The target is a bacterial type-4 uracil-DNA glycosylase, a repair enzyme that removes uracil from DNA. The site, made of helices and adjoining loops, mixes nonpolar and charged side chains and is approached by an 88-residue helical minibinder.

Target sequence: MRAKDLNRYLGDLGWRRSPIPPESKASPSPIASAGGDSLEGLATNAAGCTLCRLSEKRQTVVFGEGDPKAGVMFIGEGPGAEEDRTGRPFVGQAGMLLDRMIIAMGFERQDVYIANVVKCRPPGNRDPKDDEVAACADYLDRQIDLIKPEIIVALGKPASRRLTGTDKPMGALRGRWSTYRGTPLMPVFHPAYLLRNPKAKREVWEDLKLVMRRLKSTG

Starting binder: SFDEVFEEFQERLRNLAGDVANALAALLSRVMRVIEAGTLAEREETLALARRGIERTRGAPDLRAAYLVHRFLALELEEAIREEARRQ

Nothing here is measured: every structure and outcome is a computed prediction. Each round makes substitutions in the binder and compares the result with the baseline, the best design so far.

## Round 1: Ala21

How should p.Ala21Ser rank against the baseline in predicted binding? About level, so it is not kept. Neither side chain at this helix 2 position holds a steady contact with the target, although the binder shifts and its Tyr67 loses a hydrogen bond to target Glu108.

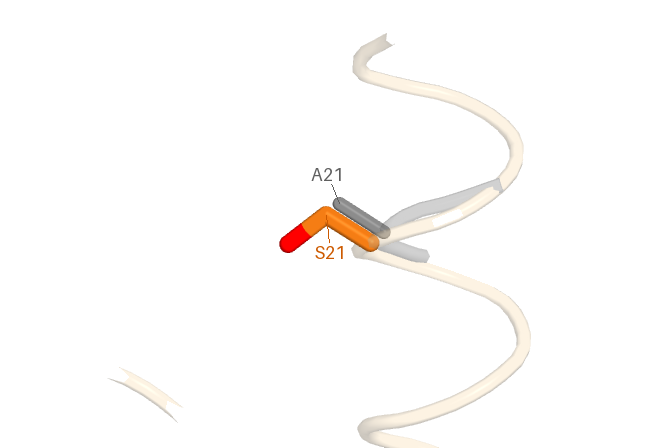
In p.Ala21Ser, with the old binder overlaid on the new pose, the old side chain is gray and the new one orange; target residues, otherwise blue, are too distant to appear. Dashes in these pictures mark polar contacts in a single prediction; some don't hold up in repeat predictions, and the text doesn't count them.

## Round 2: Leu68

Does p.Leu68Ile weaken the modelled interaction? Yes, and leucine stays. In helix 4, Leu68 rests against target Gly106 and Glu108; with isoleucine, the binder cannot be placed reliably. Branching nearer the backbone may fit this target loop poorly.

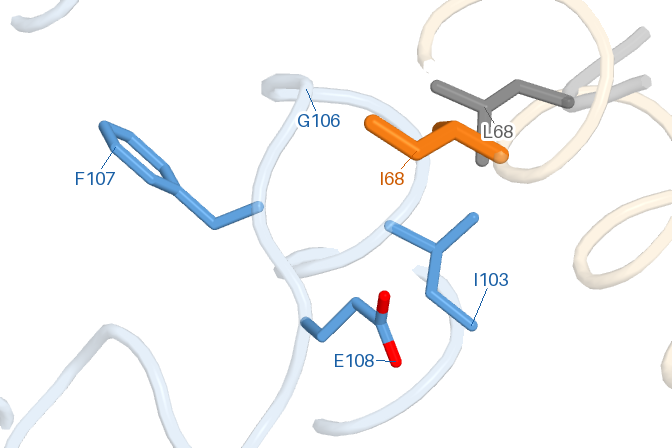
The p.Leu68Ile substitution beside target Ile103, Gly106, Phe107 and Glu108.

## Round 3: Val5 and Thr57

With p.Val5Trp and p.Thr57Asp, would the binder lose grip? No, its predicted grip stays about the same, and the baseline stands. Val5 in helix 1 touches target Ala104 and Trp205. In a shifted pose, tryptophan leaves Ala104, keeps Trp205 and reaches target Leu97, Arg100, Met101 and Lys201, hydrogen-bonding to the lysine's backbone. Position 57 in helix 3, previously without steady contact, now grazes target Leu13. Broader contact need not mean a better design.

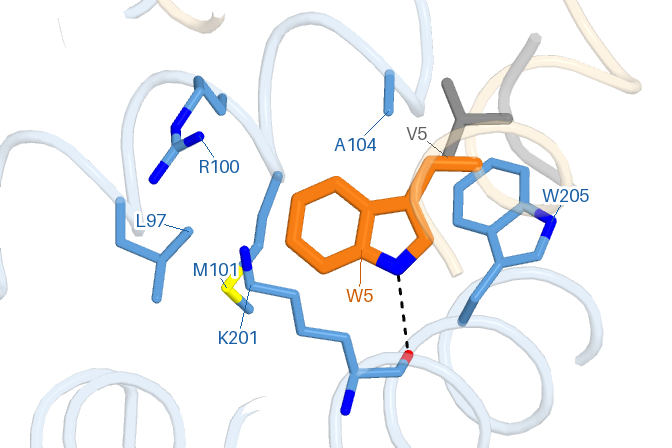
The p.Val5Trp substitution among target Leu97, Ala104, Lys201 and Trp205.

## Round 4: Phe2

Suppose p.Phe2Trp is introduced: what happens to binding? It is predicted to improve greatly, and this variant becomes the baseline. Phe2, in the binder's N-terminal loop, has no lasting target contact, whereas tryptophan lies against target Leu97 and Lys201. Its larger ring plausibly covers the leucine and the hydrocarbon stretch of the lysine.

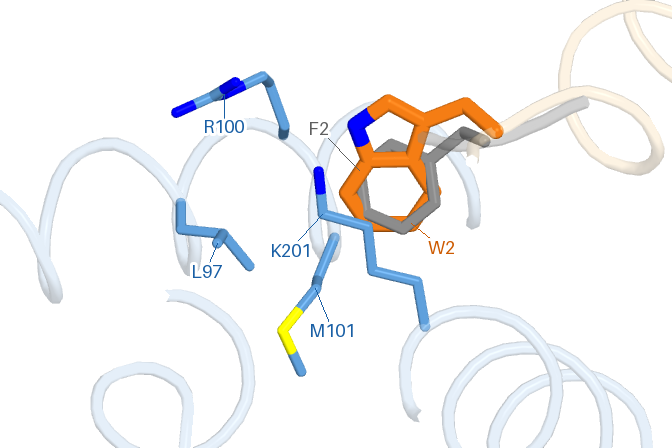
The p.Phe2Trp substitution near target Leu97 and Lys201.

## Round 5: Asp19

Where should p.Asp19Glu rank in computed binding? Below the baseline, so aspartate stays. The substitution lengthens a helix 2 side chain while preserving its charge. The pose moves, but neither residue engages the target consistently here, leaving the loss unexplained.

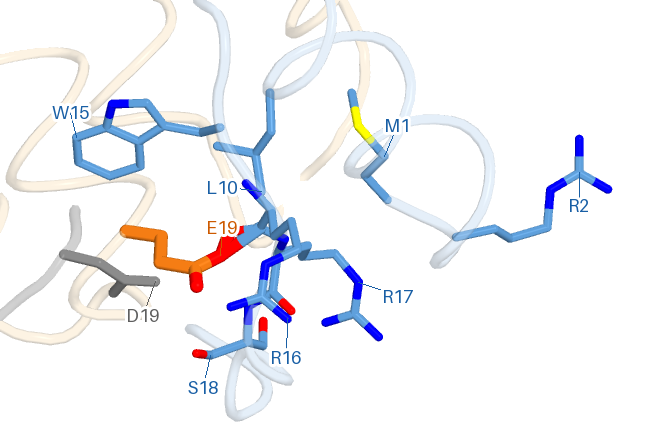
The p.Asp19Glu substitution with target Leu10, Trp15, Arg16 and Arg17.

## Round 6: Phe72 and Glu76

Do p.Phe72Leu and p.Glu76Gln together weaken the predicted interaction? Yes, severely, and both are dropped. In helix 4, Phe72 sits against target Arg100 and Ile103, while Glu76 touches Arg100 and forms a salt bridge with it. The variant has no dependable pose. Losing both the ring and the negative charge probably undermines the hold on Arg100, though their shares cannot be separated.

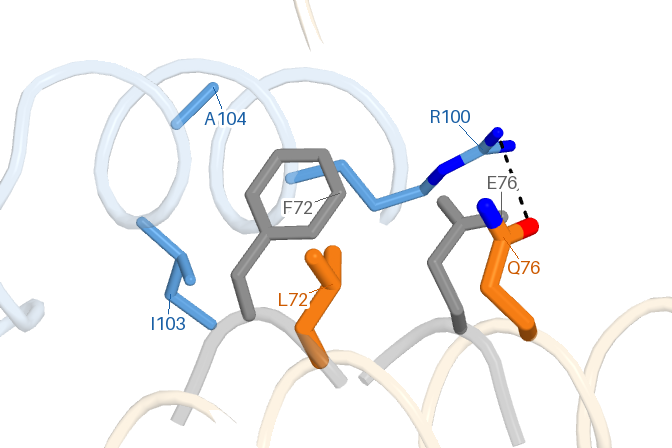
The p.Phe72Leu and p.Glu76Gln substitutions beside target Arg100, Ile103 and Ala104.

## Round 7: Phe6

Would a p.Phe6Leu variant lose grip? Yes, its modelled grip loosens sharply, so phenylalanine remains. Neither residue at this helix 1 position makes steady target contact, yet the pose changes. The ring may support the binder's own fold, but the interface contacts offer no explanation.

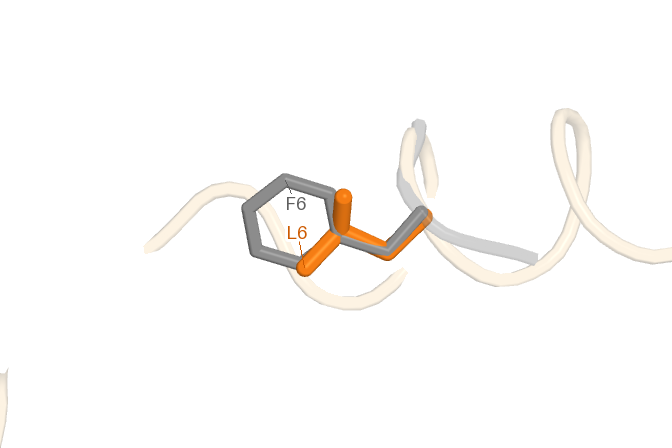
The p.Phe6Leu substitution, with no target residue near enough to draw.

## Round 8: His70 and Leu73

Suppose p.His70Ala and p.Leu73Ile are introduced: how does binding respond? It is expected to improve greatly, and both join Trp2 in the baseline. In helix 4, His70 only brushes target Tyr9; alanine has no steady target partner, nor does either residue at position 73. The pose shifts, perhaps through repacking within the binder, but neither substitution can be credited alone.

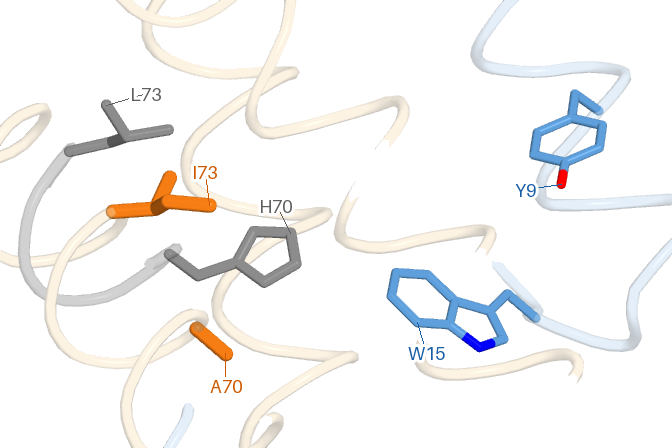
The p.His70Ala and p.Leu73Ile substitutions with target Tyr9 and Trp15.

## Round 9: Glu4 and Tyr67

How should p.Glu4Asp with p.Tyr67Arg rank in predicted binding? Roughly level with the baseline, which is retained. In helix 1, aspartate preserves Glu4's salt bridge to target Arg202 and its closeness to the like-charged target Glu206. In helix 4, arginine turns Tyr67's faint contact with target Glu108 into a salt bridge, but binder Arg71 loses its own bridge there. The exchange may simply cancel out.

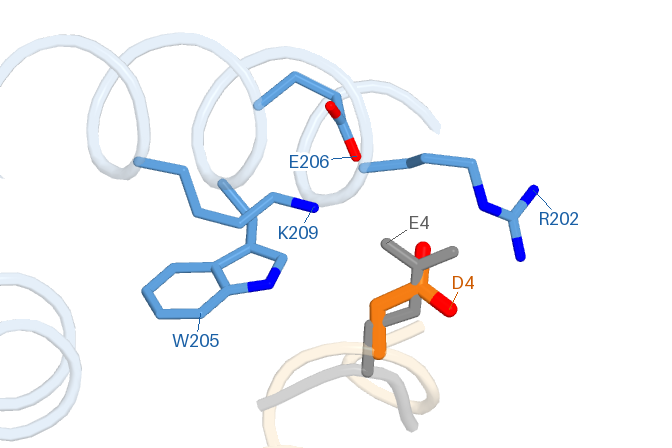
The p.Glu4Asp substitution near target Arg202, Trp205, Glu206 and Lys209.

## Round 10: Trp2

Does p.Trp2Val weaken the computed interaction? Yes, greatly, so tryptophan is kept. Valine gives up the contacts with target Leu97 and Lys201 and finds no steady replacement. Since phenylalanine also falls short, this position seems to need tryptophan's reach as well as its nonpolar surface.

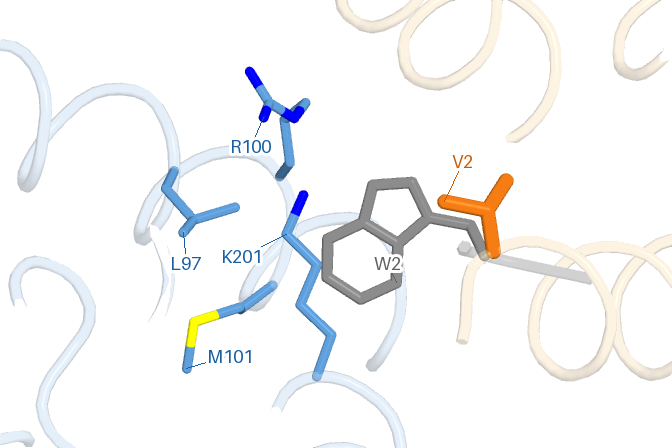
The p.Trp2Val substitution near target Leu97 and Lys201.

## Round 11: Arg52 and Glu79

Would p.Arg52Tyr with p.Glu79Arg cost the binder grip? Yes, its predicted grip loosens, and neither is kept. Arg52 in helix 3 skims target Asn7, while tyrosine settles against target Trp15 and Arg16. In helix 4, Glu79's salt bridge to target Arg100 gives way to neighbouring positive charges. Repulsion may outweigh the new packing, although neither substitution is tested alone.

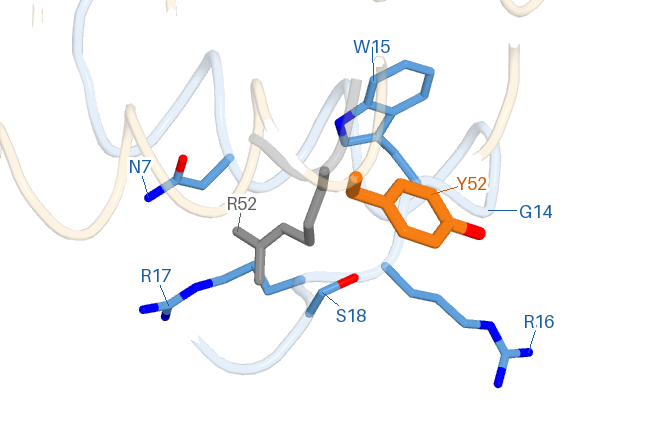
The p.Arg52Tyr substitution with target Asn7, Trp15 and Arg16.

## Round 12: Leu75

Suppose the binder carries p.Leu75Pro: what becomes of binding? It is predicted to weaken drastically, so leucine stays. Leu75 leans on target Arg100, whereas the variant finds no reliable placement. Proline lacks the backbone hydrogen needed for helical bonding and probably distorts helix 4, which supplies much of the interface.

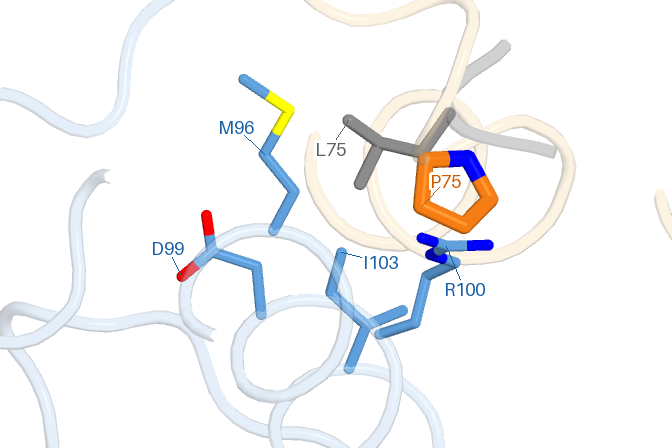
The p.Leu75Pro variant overlaid on the earlier pose, with target Met96, Asp99, Arg100 and Ile103.

## Round 13: Glu45 and Leu68

Where should p.Glu45Val with p.Leu68Arg rank in modelled binding? Far below the baseline, and both are discarded. Glu45 in helix 3 scarcely meets target Ala3, while Leu68 nestles against target Ile103, Gly106 and Glu108. The variant's pose is uncertain. A long, charged arginine in leucine's snug position is the likelier culprit, though the pairing leaves this unproven.

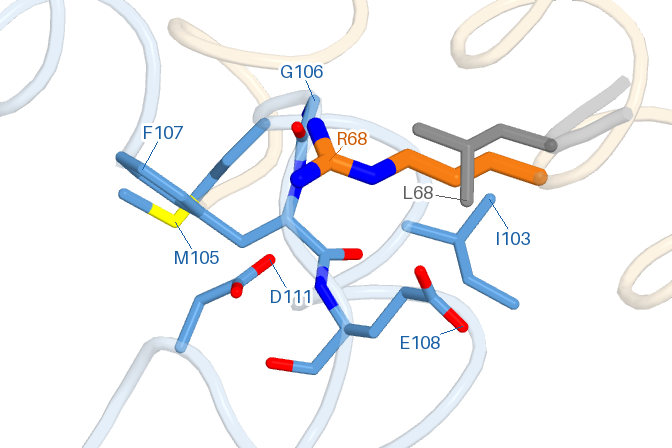
The p.Leu68Arg substitution overlaid on the earlier pose, with target Ile103, Gly106, Glu108 and Asp111.

## Round 14: Leu68

Does p.Leu68Phe weaken the predicted interaction? Yes, by a wide margin, so the baseline holds. Phenylalanine keeps leucine's partners and adds target Phe107, but the binder moves. Its Ala26 and Phe72 gain contacts with target Met1 and Ala104 respectively, and its Tyr67 hydrogen-bonds to target Glu108. Binder Glu4 loses its salt bridge to target Arg202, along with its unfavorable proximity to Glu206. The bulkier ring may force a poorer overall fit.

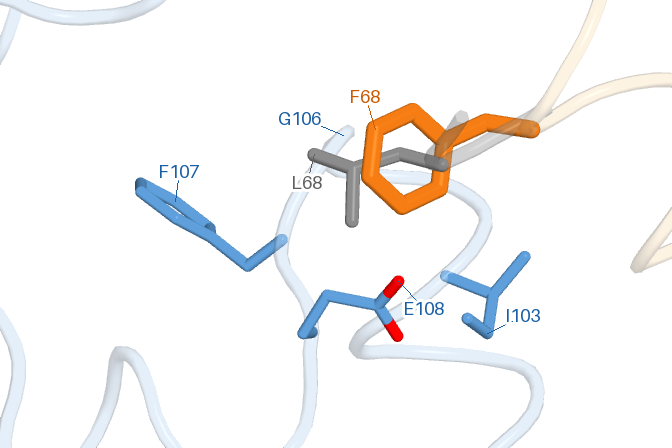
The p.Leu68Phe substitution beside target Ile103, Gly106, Phe107 and Glu108.

## Round 15: Phe9

If p.Phe9Met is made, does the binder lose grip? Yes, its computed grip loosens, and phenylalanine stays. Phe9 in helix 1 presses on target Ala104, whereas methionine only grazes Ile103 and Ala104. Binder Glu4 gains a salt bridge to target Lys209 and binder Glu79 packs against target Arg100, but these apparently cannot replace the rigid ring's fit.

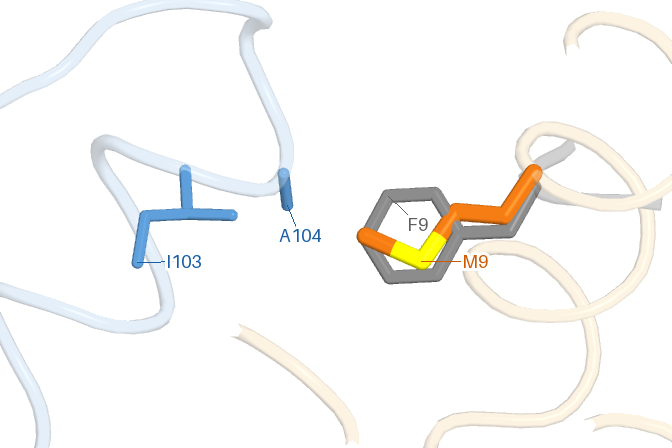
The p.Phe9Met substitution beside target Ile103 and Ala104.

## What the target wants

The best design carries p.Phe2Trp, p.His70Ala and p.Leu73Ile. It ranks far above the start in predicted binding, with a confidently modelled interface.

Final binder: SWDEVFEEFQERLRNLAGDVANALAALLSRVMRVIEAGTLAEREETLALARRGIERTRGAPDLRAAYLVARFIALELEEAIREEARRQ

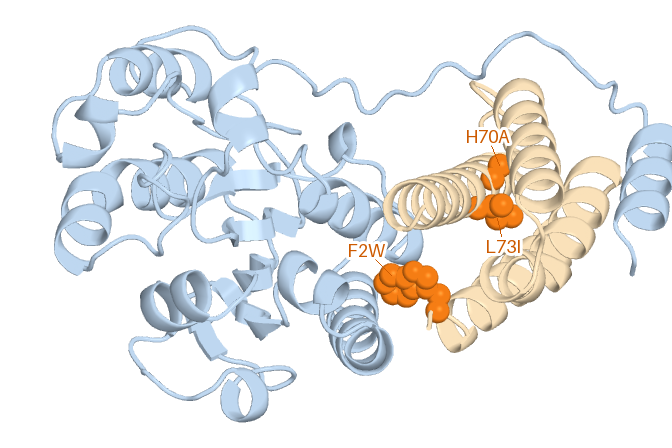
The whole final complex, with the target pale blue, the binder pale orange and side chains that differ from the start as orange spheres.

The predictions favor tryptophan at binder position 2, reaching target Leu97 and Lys201, and phenylalanine at 9, against target Ala104. In helix 4, they favor leucine at 68 beside target Ile103 and Gly106. Around target Arg100, they favor the binder's nonpolar Phe72 and Leu75 and acidic Glu76 and Glu79, although only Leu75 is tested alone. Binder Arg64 and Arg71, never substituted, supply positive partners for target Asp111 and Glu108.

Residues without steady target contact matter too: the predictions prefer binder Phe6, and Ala70 together with Ile73. They also prefer aspartate to glutamate at 19. They argue against a smaller side chain at 2, a reshaped or larger one at 68, proline within helix 4 and, more tentatively, positive charge facing target Arg100.